The target is an ester cyclase from Actinomycetes.

Target sequence: MTTGSTASERNRLHLDLGHKGTTLNRESALRLMEHFLAAYNEGEPKHLDHCLHPDYRHPNPAAERGIEGMRAAVRRWAASVEDLRLTLDDLVVEGDKVVARMTFSGRQVGTILGIPPSGERFSVGLIDIFLVEDGLFARHWDQMDLLGLHRQLGALPA

Starting nanobody, numbered sequentially rather than by an antibody scheme: QVQLVETGGGLVQPGGSLRLSCTASGFKFKNFGMNWVRQAPGKGLEWLSSISGYVDLTTYADSVKGRFTISRDNAKNTLYLQMNSLQPDDTAVYFCARSRERGGRRYFDYWGQGTQVTVSS

In silico complex, binder last:
């Protein structure tokens, strides 16, 4: 009974992912969030190409148009935070929207949001509401615990 | 270097349960999707279950849905497969595998040596 897999057989095994016309539900939302988290957690903006709409609309009107504003954000956070970690704590899907409650953490080694480098660790909450168009995140609204962030980084008066 | 080591296989009677473990080293375990694949005697590879790296999204082949549960403990760099209601046709070598995604497909780039599960009276 010798049916061992070969390296060639193993290299050829694959799963097909994603389909055109996918209805937004919890599973498809989690697939988008996996790519979104990968971008931040690996410091690799290319992951955003798998979860953001090409015509993505950033909530800050001064930000670069399309996905590039979000790619720039990934680069800034990755350059300024060691052990950067974004985790998904809760997910709600309704209609064409995905609400993601997340925790953002790491050690600050560069300037973030105007806060000078502190060397301090932080862990703060973040909520994003994403609008989904054509099966991809097309825009978002967010609130981050900025007071907590400033306090943890020593950027508030005592 | 990437290393995956499966444990927990063995002989079990029909209807029994086993829990497989896969200990990972040489990479940031928490950043990767992980998978269980088996090969029954005289058969090809059969994908069983996947768990994603960041959101713990789990998926299962129809053949094991409801009986098998994949999980992971990132603090211990360990992947698990809880197998319940085992039957003789679950007899196979069970592998854990790390996955990569390219071109809308998931491929398995590193594999453990496998652990034998035998379901028999």
């Amino acid at each position: 009974m010798t049916t061992g897999s070969t390296a060639s057989e193993r290299n050829r095994l694959h799963l097909d992912l994603g389909h055109k016309g996918t209805t937004l539900n919890r599973e498809s939302a989690l697939r988008l969030m996996e790519h979104f988290l990968a971008a931040y957690n690996e410091g690799e903006p290319k992951h955003l190409d798998h979860c953001l709409h090409p015509d993505y609309r950033h909530p800050n009107p001064a930000a670069e148009r399309g996905i590039e504003g979000m790619r720039a954000a990934v680069r800034r956070w990755a350059a300024s935070v060691e052990d950067l970690r974004l985790t998904l704590d809760d997910l709600v899907v309704e209609g064409d929207k995905v609400v993601a409650r997340m925790t953002f953490s790491g050690r600050q080694v560069g300037t973030i949001l105007g806060i000078p480098p502190s060397g301090e660790r932080f862990s703060v909450g973040l909520i994003d509401i994403f609008l989904v168009e054509d099966g991809l995140f097309a825009r978002h609204w967010d609130q981050m615990d900025l007071l907590g962030l400033h306090r943890q980084l020593g950027a508030l008066p005592a | 270097q990437v290393q995956l080591v499966e444990t927990g296989g063995g002989l079990v009677q029909p209807g029994g349960s086993l829990r497989l473990s896969c200990t990972a080293s040489g990479f940031k375990f928490k950043n990767f999707g992980m998978n269980w694949v088996r090969q029954a005697p005289g058969k090809g590879l059969e994908w069983l279950s996947s768990i994603s790296g960041y959101v713990d999204l789990t998926t299962y082949a129809d053949s094991v849905k409801g009986r098998f549960t994949i999980s992971r403990d990132n603090a211990k760099n360990t992947l698990y497969l809880q197998m319940n209601s085992l039957q003789p046709d679950d007899t196979a070598v069970y592998f854990c595998a790390r996955s990569r995604e390219r071109g809308g497909r998931r491929y398995f780039d590193y594999w453990g040596q496998g652990t034998q599960v035998t379901v028999s009276s």

All structures and changes in binding described here are predictions, not measurements.

## Variant 1: Tyr54→Thr

Binder Tyr54, in CDR2, lies against target Glu34, Leu37, Ala38, Asn41, Glu42 and Arg85. It hydrogen-bonds to Glu42 and, through its backbone, to Glu34. Set against the starting design, the threonine variant is predicted to be a much weaker binder and is discarded. No reliable pose emerges, but threonine is probably too short to cover this largely helical surface.

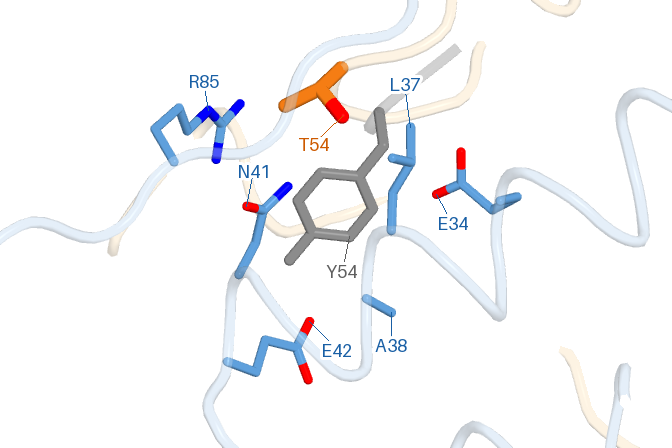
Tyr54→Thr on the earlier pose near target Glu34, Leu37 and Glu42, with the old side chain gray, the new one orange and target residues blue. The close-ups each come from a single predicted structure, whose polar contacts are dashed; a bond that most other predictions lack is treated as absent in the text.

## Variant 2: Arg105→Phe

In CDR3, binder Arg105 rests against target His14 and forms a salt bridge with target Asp16. With phenylalanine, the binder is expected to hold the target far less firmly, so arginine stays. The variant cannot be placed with confidence. A nonpolar ring may be a poor partner for these polar neighbors.

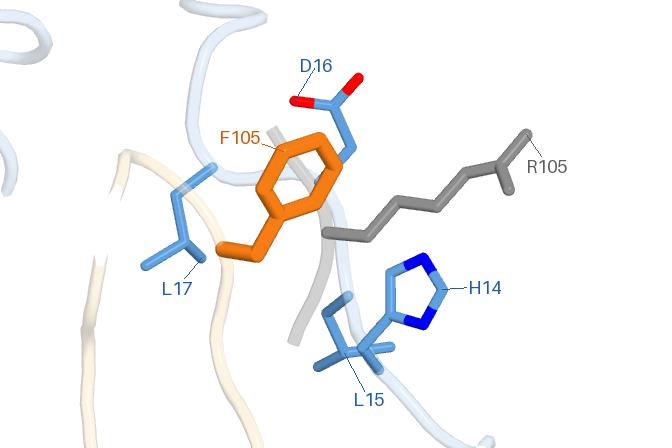
Arg105→Phe beside target His14, Leu15, Asp16 and Leu17.

## Variant 3: Val55→Tyr

Binder Val55, in CDR2, sits among target Leu30, Met33, Glu34 and Leu88, its backbone hydrogen-bonded to Glu34. Judged against the starting design, the variant's predicted hold is much looser, and it is dropped. Its pose is uncertain, but this mostly hydrophobic niche plausibly fits valine too closely to admit a ring.

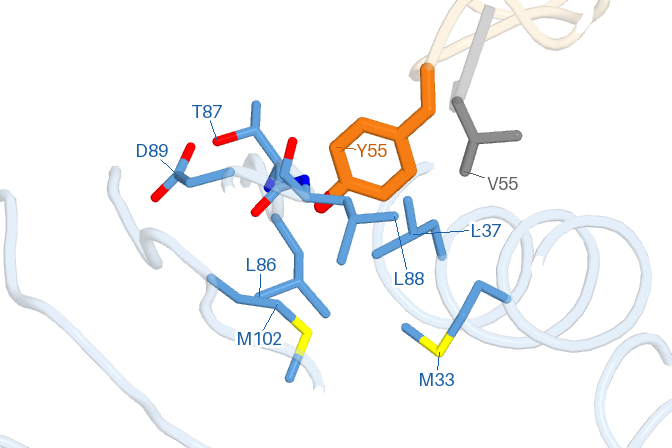
Val55→Tyr overlaid on the earlier pose, near target Met33, Leu37 and Leu88.

## Variant 4: Gly104→Asp

Binder Gly104, in CDR3, shares a backbone-to-backbone hydrogen bond with target Leu17. For predicted binding, aspartate is strongly detrimental, and glycine is retained. There is no dependable structure to inspect. Glycine adopts backbone angles that are costly for other residues, and the loop may need that freedom to pair with the target.

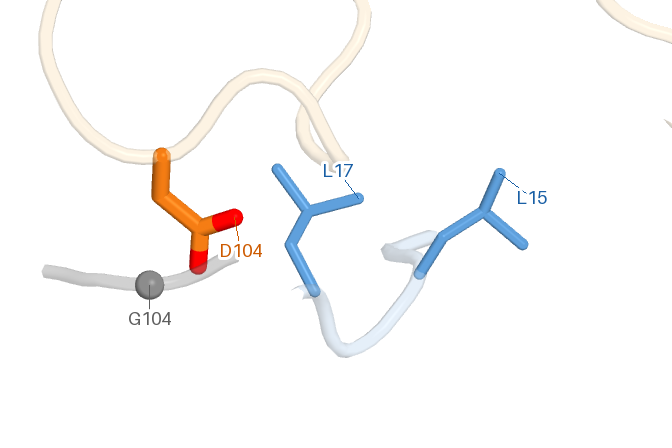
Gly104→Asp on the earlier pose, beside target Leu15 and Leu17.

## Variant 5: Asn31→Tyr/Gly103→Asn

Binder Asn31, in CDR1, hydrogen-bonds to target Arg85, while Gly103, in CDR3, makes no lasting contact. Versus the starting design, this variant is modelled as much the weaker binder and is set aside. No clear pose results. A lost hydrogen bond or a less flexible loop could be responsible, but the two effects cannot be separated.

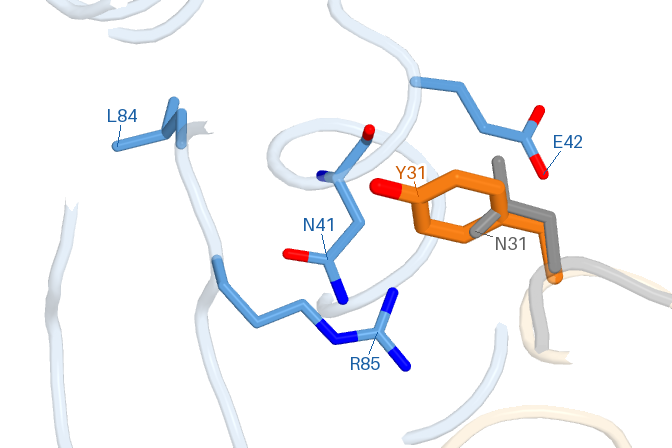
Asn31→Tyr on the earlier pose, near target Asn41, Glu42 and Arg85.

## Variant 6: Thr59→Gly/Arg105→Lys

Binder Thr59, in CDR2, only grazes target Glu27 and Arg31; binder Arg105 engages target His14 and Asp16. Set against the starting design, the variant is a weaker binder in the prediction and is not kept. Its placement is unresolved. Lysine preserves the positive charge, so the cost may lie in losing arginine's flat guanidinium group or in loosening CDR2 with glycine.

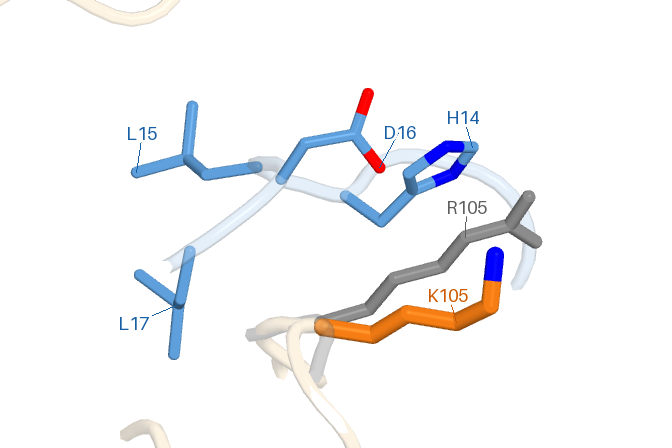
Arg105→Lys overlaid on the earlier pose, beside target His14 and Asp16.

## Variant 7: Val55→Ile

This mutation adds one carbon to the binder side chain nestled against target Leu30, Met33, Glu34 and Leu88. With isoleucine, the binder is predicted to hold the target less firmly, and valine remains. No trustworthy pose is available, though a penalty for so conservative a change suggests little spare room.

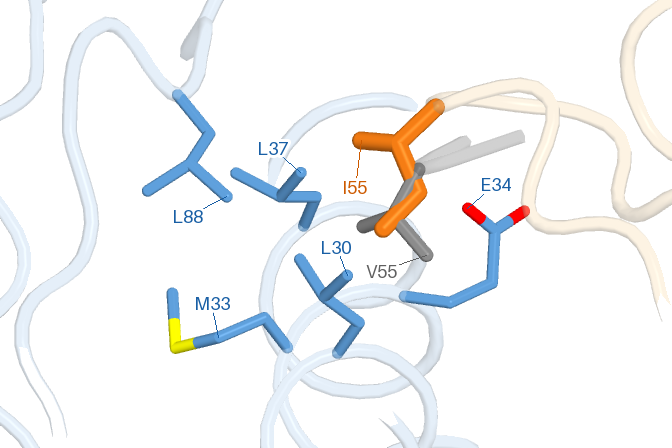
Val55→Ile among target Leu30, Met33, Glu34 and Leu88.

## Variant 8: Val55→Lys/Glu101→Leu

Binder Val55 occupies its hydrophobic niche, and Glu101, in CDR3, touches target Leu17. Judged against the starting design, the variant's computed hold is far looser, so neither mutation is adopted. It has no settled pose. Burying lysine's charge is a likely cost, although the second mutation may contribute.

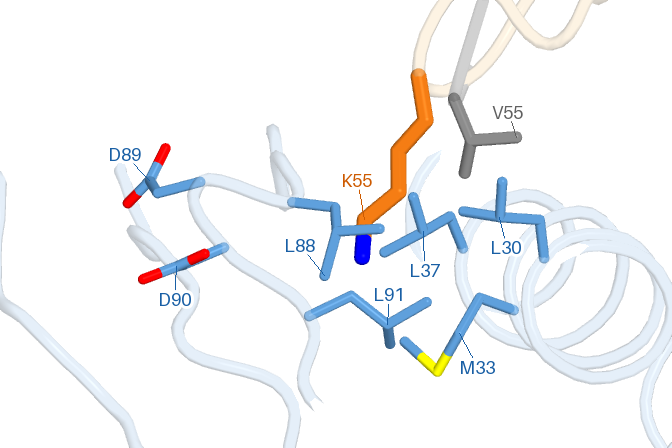
Val55→Lys on the earlier pose, near target Leu30, Met33 and Leu88.

## Variant 9: Arg106→Leu/Tyr107→Ser

In CDR3, binder Arg106 pairs its backbone with target Leu15, lies against target Leu15 and Leu17, and comes close to the like charge of target Arg31. Binder Tyr107 contacts target His14. For predicted binding, the pair is highly beneficial, and this becomes the best design so far.

Leu106 keeps the backbone bond and both leucine contacts, while Ser107 merely brushes target Leu13 and His14. Binder Arg105 trades its salt bridge to target Asp16 for a hydrogen bond to His14, so that bridge appears dispensable. Binder Ser52 and Phe108 lose their packing against target Glu34 and Leu15, respectively. Leucine plausibly suits the hydrophobic patch while removing a repulsion, but neither mutation is tested alone.

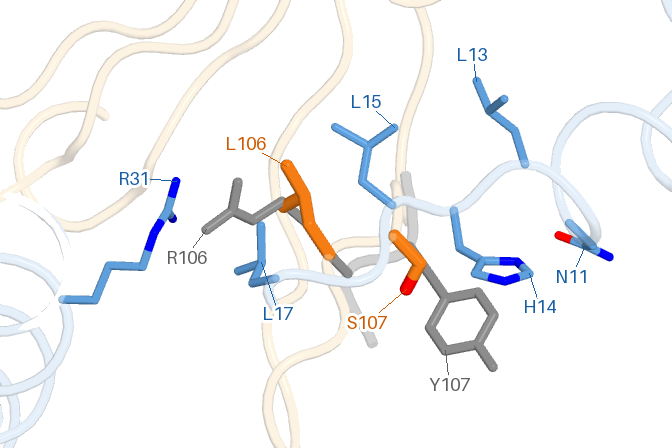
Arg106→Leu/Tyr107→Ser with target His14, Leu15, Leu17 and Arg31.

## Variant 10: Tyr54→Thr

In the new background, binder Tyr54 still stretches along the target helix from Glu34 to Glu42. Versus the best design so far, the threonine variant is predicted to be much the weaker binder and is rejected. Again no reliable pose emerges, suggesting that the altered CDR3 cannot make up for the ring's contacts.

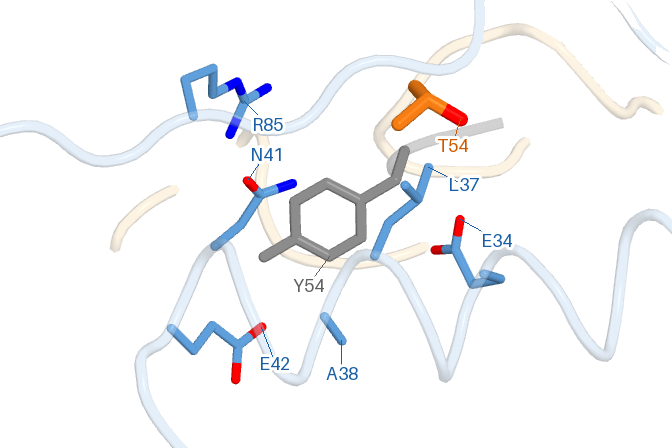
Tyr54→Thr on the earlier pose, beside target Glu34, Ala38 and Glu42.

## Variant 11: Val55→Ala

This mutation removes the two methyl groups that binder Val55 presents to target Leu30, Met33, Glu34 and Leu88. Set against the best design so far, the variant is expected to bind much more weakly and is dropped. Its position is uncertain, but alanine probably leaves the niche underfilled.

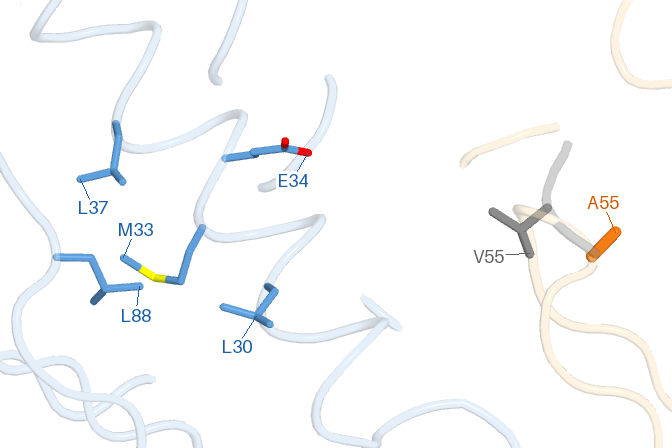
Val55→Ala among target Leu30, Met33, Glu34 and Leu88.

## Variant 12: Leu57→Ile/Arg105→His

Binder Leu57, in CDR2, meets target Glu27, Leu30 and Arg31, and binder Arg105 both touches and hydrogen-bonds to target His14. With these mutations, the binder is modelled as holding the target far less firmly, and neither is kept. No convincing pose is found. Isoleucine's branching near the backbone may fit poorly, or histidine may lack arginine's reach.

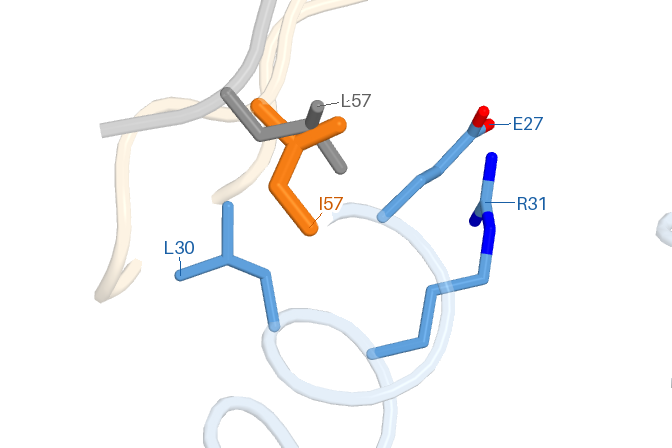
Leu57→Ile beside target Glu27, Leu30 and Arg31.

## Variant 13: Leu106→Phe

Binder Leu106 lies against target Leu15 and Leu17, with a backbone bond to Leu15. Judged against the best design so far, the variant's predicted hold is much looser, so leucine stays. The complex is poorly defined. Since both side chains are hydrophobic, size and shape seem to matter here.

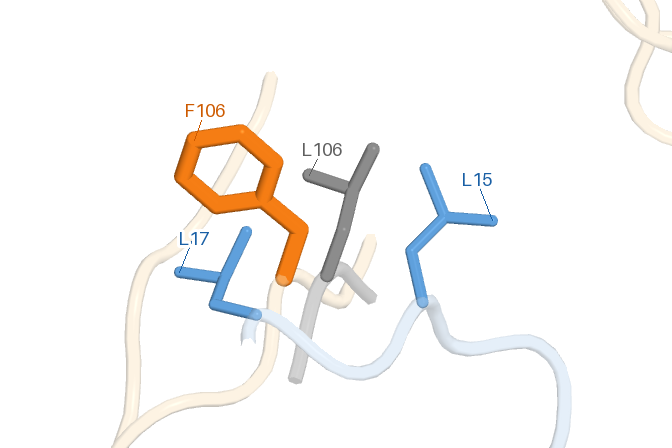
Leu106→Phe beside target Leu15 and Leu17.

## Variant 14: Tyr54→Trp/Leu106→Asn

Binder Tyr54 covers the target helix and hydrogen-bonds to its Glu42, while binder Leu106 contacts target Leu15 and Leu17. As far as computed binding goes, the pair is severely detrimental and is discarded. No firm pose results. Tryptophan is bulkier and lacks the hydroxyl, and asparagine brings a polar amide to a nonpolar patch; either could explain the loss.

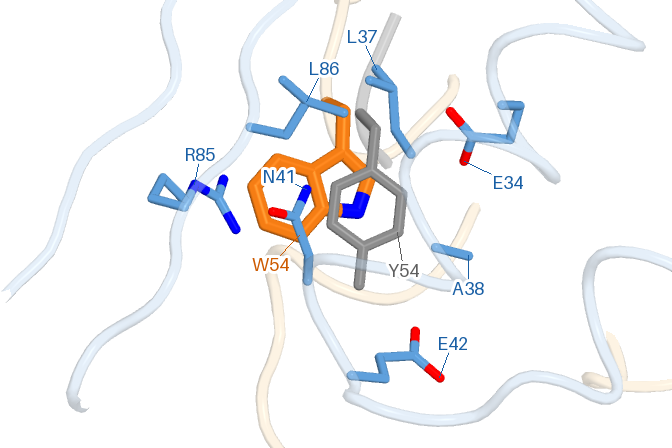
Tyr54→Trp overlaid on the earlier pose, near target Leu37, Asn41 and Glu42.

## Variant 15: Val55→His

Histidine replaces the binder valine lodged beside target Leu30, Met33, Glu34 and Leu88. Versus the best design so far, this variant is expected to be by far the weaker binder and is not retained. It cannot be positioned reliably, but a polar ring probably matches the niche in neither shape nor chemistry.

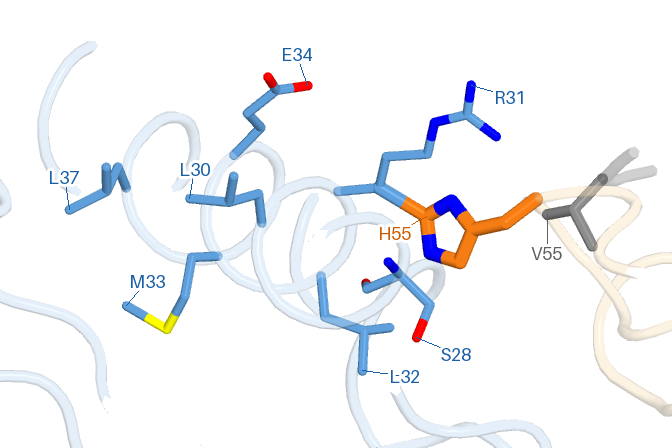
Val55→His near target Leu30, Met33 and Glu34.

## Variant 16: Ser52→Tyr

Binder Ser52, in CDR2, makes only glancing contact with target Glu34. Set against the best design so far, the tyrosine variant is predicted to be a much stronger binder and takes its place.

Tyr52 lies against target Arg31 and Glu34. Elsewhere, binder Arg102 gains a hydrogen bond to target His50, binder Lys30 is no longer near the like charge of target Arg85, and binder Leu57 loses its packing against target Arg31. The ring probably covers helix surface that serine cannot reach, as the stems of charged side chains offer nonpolar area. The more distant changes may also help.

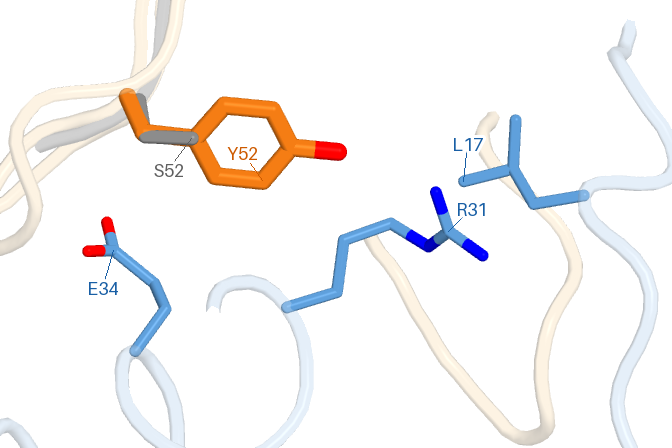
Ser52→Tyr with target Leu17, Arg31 and Glu34.

## Variant 17: Thr59→Tyr

Binder Thr59 now just brushes target Glu27. With tyrosine, the binder is predicted to hold the target less firmly than the best design so far, and threonine is kept.

Tyr59 contacts target Leu17 and Glu27 and hydrogen-bonds to target Arg31. However, binder Tyr54 loses its packing against target Glu42, as does binder Glu101 against target Leu17. The new contacts may come at the expense of more valuable ones.

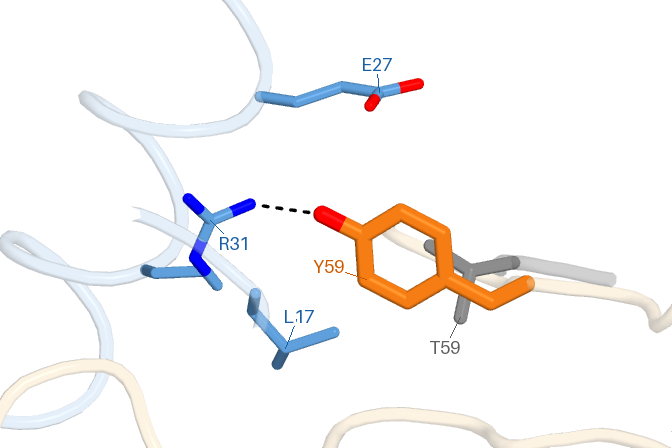
Thr59→Tyr with target Leu17, Glu27 and Arg31.

The best design overall is variant 16, which carries Ser52→Tyr/Arg106→Leu/Tyr107→Ser. Its interface is modelled with confidence, and it is predicted to bind far better than the starting nanobody.

Final sequence: QVQLVETGGGLVQPGGSLRLSCTASGFKFKNFGMNWVRQAPGKGLEWLSSIYGYVDLTTYADSVKGRFTISRDNAKNTLYLQMNSLQPDDTAVYFCARSRERGGRLSFDYWGQGTQVTVSS

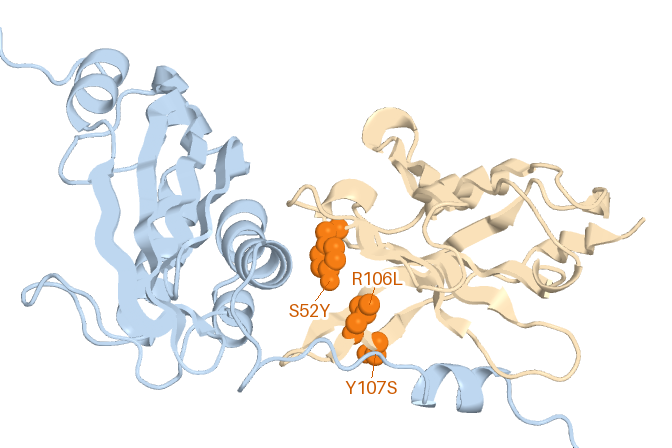
The final complex, with the target pale blue, the binder pale orange and side chains that differ from the start as orange spheres.

The predictions favor a binder that grips two main surfaces. Along the helical stretch from target Glu27 to Glu42, CDR2 offers backbone hydrogen bonds to target Glu34 and does best with tyrosines at 52 and 54 and a compact, hydrophobic valine at 55. Along the target loop from Leu13 to Leu17, CDR3 pairs its backbone through Gly104 and Leu106, with a long, polar arginine between them and the small Ser107 following. Binder framework residues Val37, Leu45, Trp47 and Trp111 add hydrophobic cover for target Leu13 and Leu15.

The predictions argue against shrinking binder residue 54, making 55 larger or smaller, and placing aspartate at 104 or phenylalanine at 105 or 106. Positive charge at binder position 106, near target Arg31, is probably also best avoided. Enlarging a lightly engaged side chain is favored at 52 but not at 59, so each new contact must be weighed against those it displaces.